An exposed phenylalanine, just past the N-terminus, is the most distinctive residue at this site on a DUF2007 domain-containing protein from Tenacibaculum. It sits on the first strand, between a short terminal loop and a lysine flanked by isoleucines, with an acidic stretch of helix nearby. The binder was an antibody Fv, with its heavy chain (HC) and light chain (LC) each numbered sequentially. Nothing here was measured: every structure and every effect on binding is a prediction.

Target sequence, possibly one domain of the protein: MGNFIKIYSGTSILSNRLASLLNDATINTIVKDNQESGRLAGFGTLGKSVDILINDTDLEEAKKIVEEFQKEVSE

Starting Fv: VH: EVKLDETGGGLVQPGRPMKLSCVASGFDFELRLMNWVRQSPEKGLEWVAQISPEISDYETYYSDSVKGRFTISRDDSKSSVYLQMNNLRAEDMGIYYCTSLHPKNDYWGQGTLVTVSA VL: DVVMTQTPLSLPVSLGDQASISCRSSQSLLDPLGDTYLHWYLQKPGQSPKLLIYKVSNRASGVPDRFSGSGSGTDFTLKISRVEAEDLGVYFCSQNVQFPITFGGGTKLEIK

In the starting model, the LC loops surrounded target M1, G2 and F4, the phenylalanine in question, while the HC loops covered target I5 to I7 and the helical residues D56 to E60. Each variant was built on and compared with the reference, the best design up to that point, which at first was the starting Fv.

## Variant 1: LC N96Y

With LC N96Y, computed binding went down sharply. In the reference, this CDR-L3 asparagine lay against target G2, shared a main-chain hydrogen bond with it, and also hydrogen-bonded to target N3. The variant could not be docked reliably, so the tyrosine's contacts are unknown. Where two backbones come this close, the fit probably depends on a side chain of just the asparagine's size and polarity.

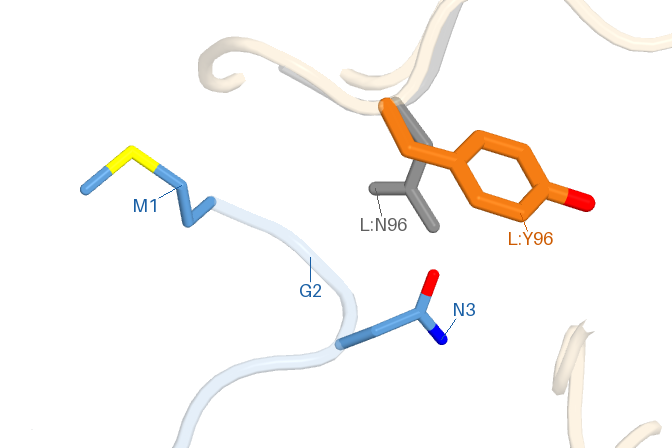
LC N96Y laid onto the reference pose near target M1, G2 and N3, with the old side chain gray, the new one orange and target residues blue. Throughout, dashed lines are the polar contacts of just the one model drawn; a bond that most other predictions lack is treated as absent in the text.

## Variant 2: LC L33Q/Y37Q/N96S

LC L33Q/Y37Q/N96S was strongly disfavored by the calculation. In CDR-L1, L33 had rested against target F4, N28 and I30, and Y37 against F4 as well, while LC N96 had held target G2 and N3. No dependable pose emerged. The glutamines put polar amides beside a greasy patch, and serine has less reach than asparagine, but the loss cannot be assigned to any one change.

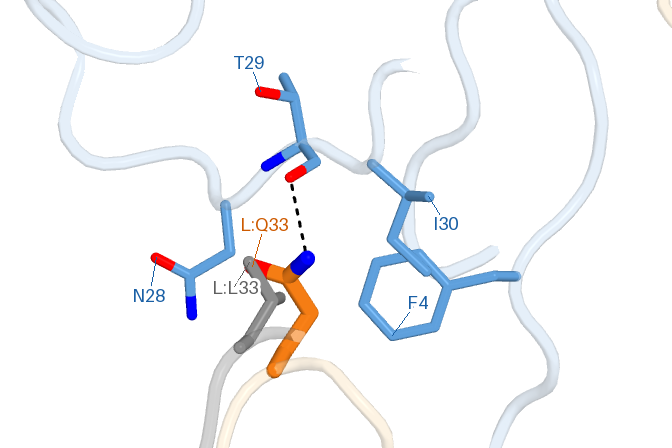
LC L33Q beside target F4, N28, T29 and I30.

## Variant 3: HC S56W/H102S with LC L33W

The combination of HC S56W/H102S and LC L33W underperformed badly in silico. HC S56, in CDR-H2, had hydrogen-bonded to the backbone of target K6. HC H102, in CDR-H3, had hydrogen-bonded to target D56 and leaned on T57, and LC L33 had covered the F4 patch. The model found no convincing placement for this variant. With three separate parts of the interface disturbed, the cause remained open.

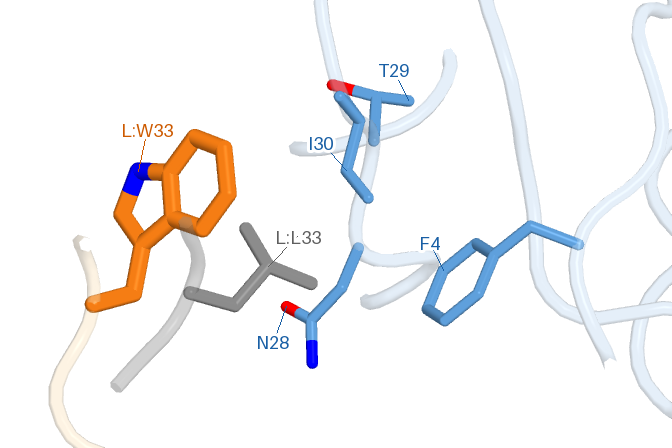
LC L33W laid onto the reference pose, with target F4, N28, T29 and I30.

## Variant 4: HC E59R

HC E59R was predicted to impair binding. The glutamate, in CDR-H2, had formed a salt bridge with target K6, and with arginine there the complex was no longer modelled with confidence. The natural inference is electrostatic: reversing the charge removed the lysine's partner and set a second positive group beside it.

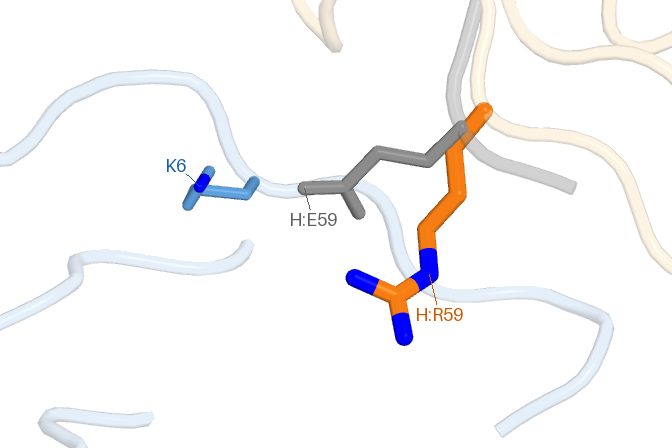
HC E59R and target K6.

## Variant 5: LC Y37D

LC Y37D outperformed the reference in silico. The tyrosine had lain against target F4, whereas the aspartate left that ring and only grazed target N3. LC N96 also lost its snug contact with target G2, though their main-chain hydrogen bond survived.

These contacts do not explain the gain well. A short carboxylate can accept a hydrogen bond from an asparagine amide, so it may suit the neighborhood of target N3, but that is only an inference. The tyrosine's contact with F4 was evidently dispensable. The change was carried forward, and this variant became the reference.

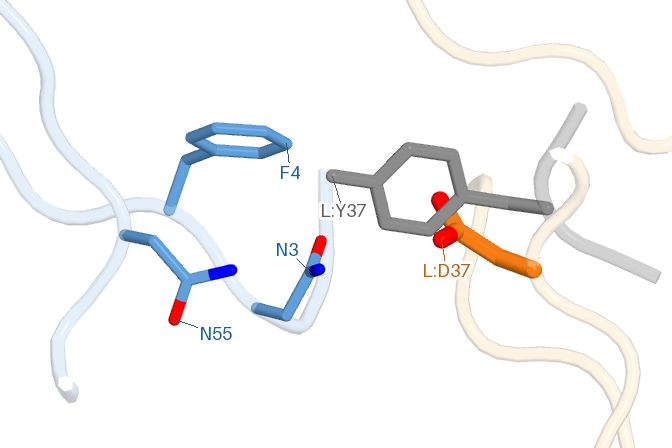
LC Y37D with target N3, F4 and N55.

## Variant 6: LC F99D

Computed binding went down with LC F99D. The CDR-L3 phenylalanine had covered target M1 and G2, and the aspartate traded this for a hydrogen bond to the M1 backbone. The neighbors shifted too. LC P32 lost touch with target M1, and LC N96 gave up its main-chain bond to G2, although it regained close contact with that glycine and a hydrogen bond to N3. The new polar contacts apparently did not make up for losing a broad nonpolar surface against the methionine and the backbone pairing beside it.

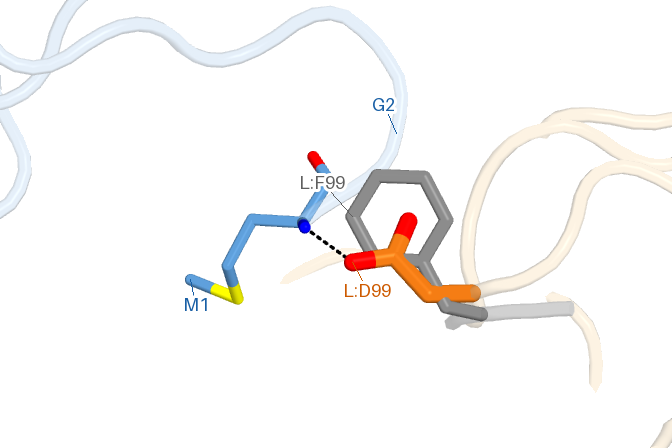
LC F99D next to target M1 and G2.

## Variant 7: HC D28T/H102Y with LC F99V

By the model, the variant carrying HC D28T/H102Y and LC F99V was far less likely to bind. HC D28, in CDR-H1, had sat near the like charge of target E60, so a neutral threonine might have relieved some repulsion. The other changes, however, replaced the histidine at target D56 and T57 and shrank the side chain covering target M1 and G2. There was no trustworthy pose to inspect, and any benefit at HC 28 would have been hidden.

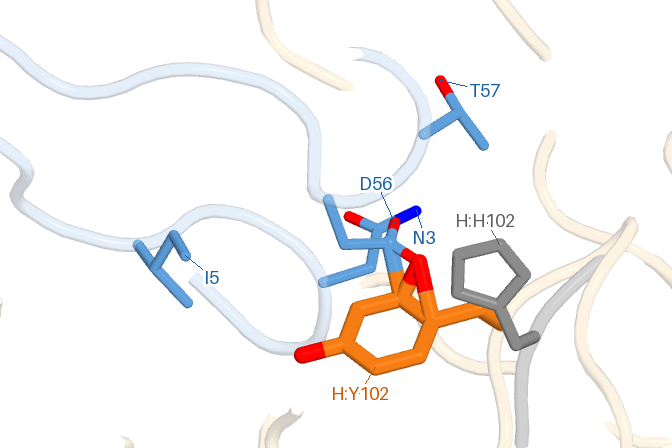
HC H102Y with target N3, I5, D56 and T57.

## Variant 8: HC P53I/I55G with LC N96S

HC P53I/I55G together with LC N96S was predicted to impair binding severely. In the reference, CDR-H2 offered a hydrophobic face, with P53 against target I5 and L59, and I55 against I7 and L59. LC N96 paired with the backbone of target G2 and nestled against N3. The variant's placement was uncertain. Losing a proline and gaining a glycine could loosen the loop as well as strip away nonpolar surface, but those effects cannot be separated from that of the serine.

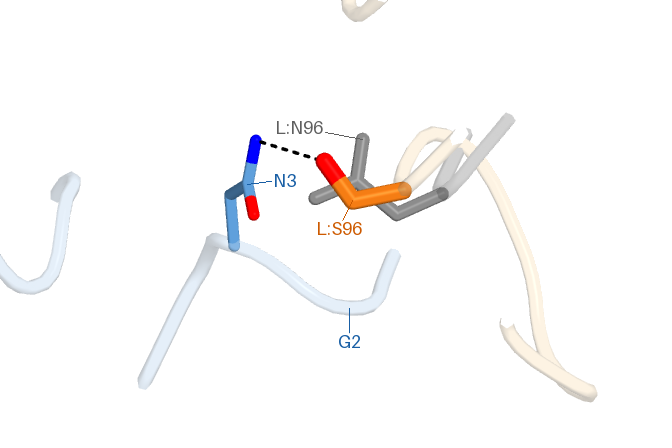
LC N96S beside target G2 and N3.

## Variant 9: HC S56Y

The calculation strongly disfavored HC S56Y. The serine's hydrogen bond to the backbone of target K6 had tied CDR-H2 to the strand, and the tyrosine variant settled into no reliable pose. Tyrosine also has a hydroxyl, but carries it at the far end of a rigid ring. This position probably needs a polar group close to the main chain, which the tryptophan of variant 3 could not supply either.

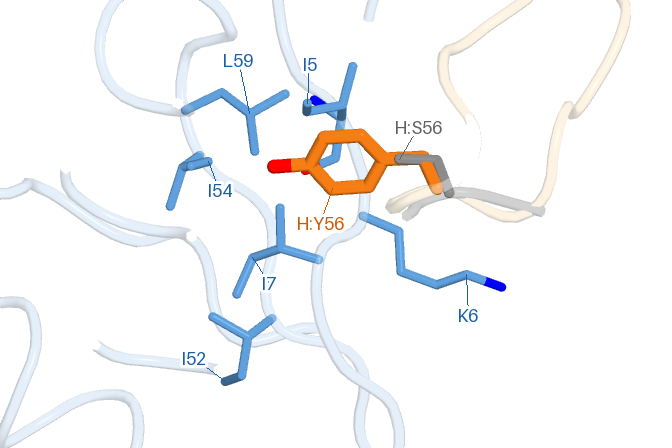
HC S56Y laid onto the reference pose, among target I5, K6, I7, I52, I54 and L59.

## Variant 10: HC S52A/P103V/N105G

With HC S52A/P103V/N105G, computed binding went up substantially. Neither position 52 in CDR-H2 nor position 105 in CDR-H3 had a lasting contact with the target, before or after. HC P103 had pressed against target T57, which the valine merely brushed. The contact gained lay next door, where HC H102 now fitted closely against target D56.

So small a difference hardly accounts for so large an effect. Removing a proline and adding a glycine may have let CDR-H3 settle better against the helix, but none of the changes was tested alone. All three were carried forward, alongside LC Y37D, in the new reference.

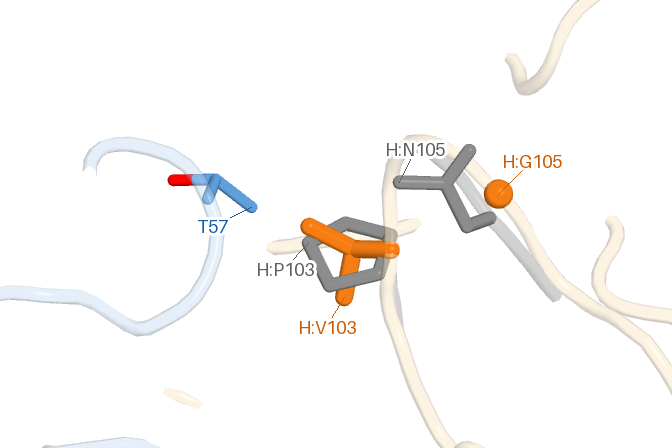
HC P103V and N105G with target T57.

## Variant 11: HC D28Y/P53Q with LC D37P

HC D28Y/P53Q combined with LC D37P underperformed the reference by a wide margin in silico. The tyrosine removed the like-charge pairing with target E60 but scarcely reached that residue, and the glutamine kept the proline's contacts with target I5 and L59. LC D37 had been hydrogen-bonded to target N3 in this reference, while proline made no persistent contact.

Although LC N96 moved back against target G2, the HC lost its hold in several places: L31 on target K63, H102 on target D56, and the salt bridge from E59 to target K6. This suggests a broader shift of the interface, with no single change identifiable as the cause.

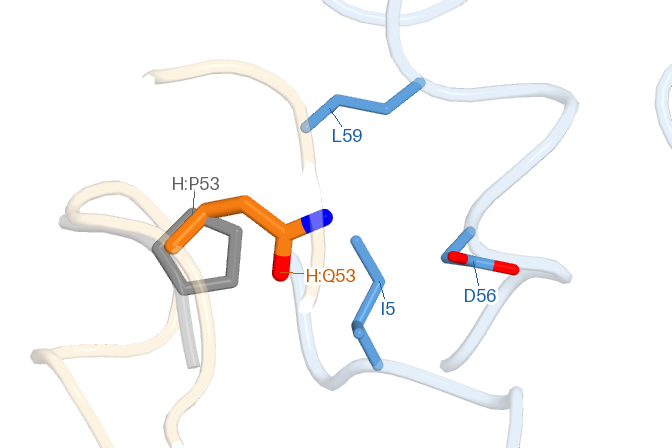
HC P53Q near target I5, D56 and L59.

## Variant 12: LC L33H

LC L33H made the Fv much less likely to bind, by the model. The histidine kept the leucine's contacts with target F4 and N28, but exchanged I30 for T29 and hydrogen-bonded to the T29 backbone. Across the interface, HC L33 came away from target N3, HC P53 from I5, and HC H102 from D56.

A local hydrogen bond thus came with poorer packing elsewhere. A medium-sized aliphatic side chain against target F4 and I30 may help seat the whole Fv, which would also fit the glutamine and tryptophan variants at this position.

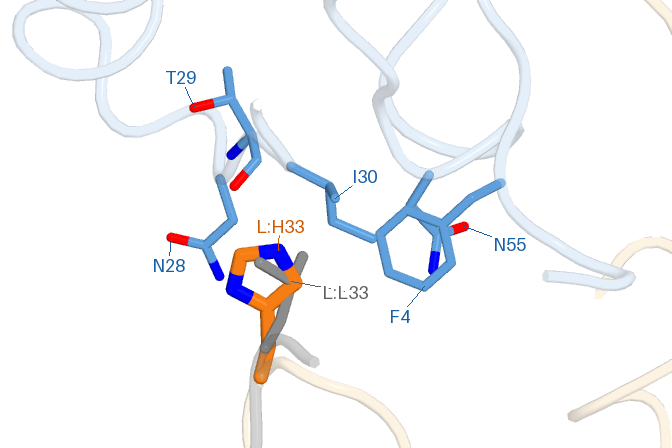
LC L33H with target F4, N28, T29, I30 and N55.

## Variant 13: HC I55D

A large drop in computed binding followed HC I55D. In this reference the isoleucine lay against target I7, L59 and V66, an entirely aliphatic patch where strand meets helix. The variant gave no credible complex. Aspartate would lose that hydrophobic contact, as glycine would have in variant 8, and would also bring a charge into a spot with little to solvate it.

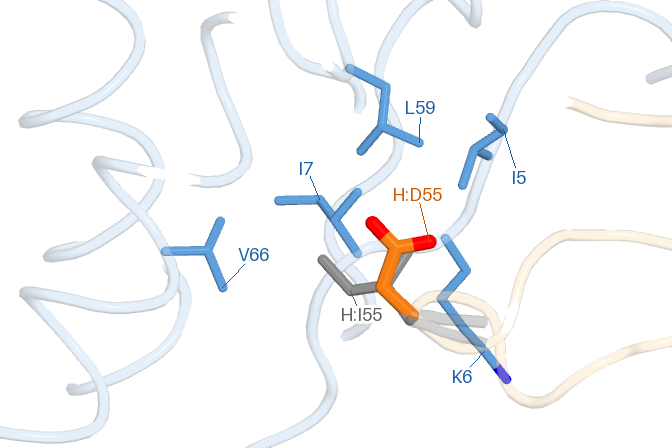
HC I55D laid onto the reference pose, near target I5, K6, I7, L59 and V66.

## Variant 14: HC H102L

HC H102L was heavily disfavored by the calculation. The histidine had fitted against target D56 and T57, whereas the leucine kept no stable contact with the target. A compact, flat, polar ring seems to suit this polar start of the helix. Serine and tyrosine, tried only in combination, were consistent with a need for both histidine's size and its chemistry.

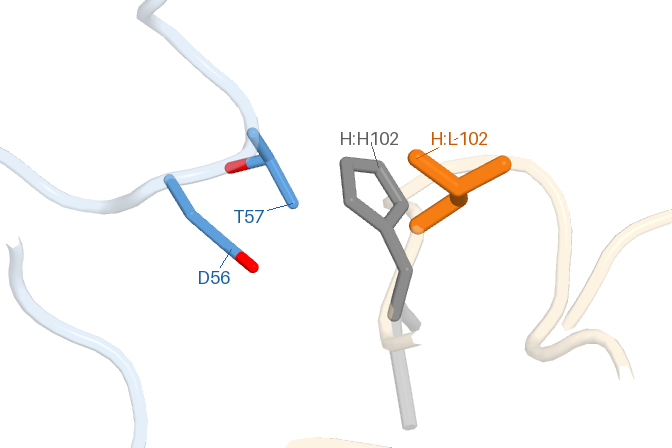
HC H102L beside target D56 and T57.

## Variant 15: HC L33A/S56G with LC N96G

HC L33A/S56G with LC N96G was predicted to impair binding greatly. HC L33, in CDR-H1, had spanned target N3, I5 and D56. HC S56 had bonded to the K6 backbone, and LC N96 had engaged target G2 and N3. No pose could be trusted. Each change cut back a side chain at the interface, so lost packing and hydrogen bonding are plausible causes, in unknown proportions.

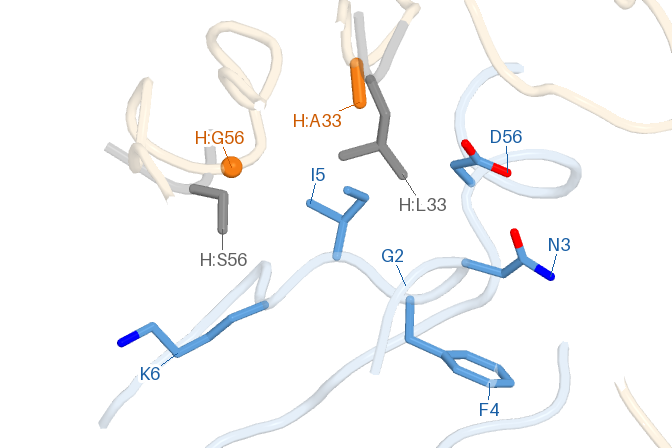
HC L33A and S56G with target G2, N3, F4, I5, K6 and D56.

## The resulting design

The best design overall was variant 10, carrying HC S52A/P103V/N105G and LC Y37D. Its computed binding was far above that of the starting Fv, and its interface was modelled with confidence.

Final Fv: VH: EVKLDETGGGLVQPGRPMKLSCVASGFDFELRLMNWVRQSPEKGLEWVAQIAPEISDYETYYSDSVKGRFTISRDDSKSSVYLQMNNLRAEDMGIYYCTSLHVKGDYWGQGTLVTVSA VL: DVVMTQTPLSLPVSLGDQASISCRSSQSLLDPLGDTDLHWYLQKPGQSPKLLIYKVSNRASGVPDRFSGSGSGTDFTLKISRVEAEDLGVYFCSQNVQFPITFGGGTKLEIK

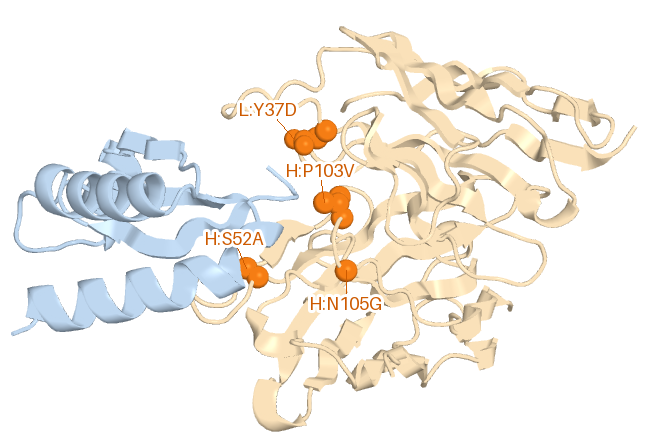
The whole final complex, with the target pale blue, the binder pale orange and the side chains that differ from the start as orange spheres.

## What the target wants

The predictions favor nonpolar side chains on three patches: isoleucine at HC 55 against target I7, L59 and V66, leucine at LC 33 against F4 and I30, and phenylalanine at LC 99 over M1 and G2. Between these, they favor closely fitted polar residues: asparagine at LC 96 for target G2 and N3, serine at HC 56 for the K6 backbone, glutamate at HC 59 for the K6 charge, and histidine at HC 102 for D56 and T57. HC L33 and P53 also line the interface, but were never changed alone.

The computed gains came from aspartate at LC 37, near target N3, and from a joint change to CDR-H2 and CDR-H3 at positions with little direct contact. Whether relieving the like charges of HC D28 and target E60 would help remains unresolved. The predictions argue against positive charge facing target K6, bulky rings at HC 56 or LC 96, leucine at HC 102, and polar replacements on the hydrophobic patches, even those that add a hydrogen bond.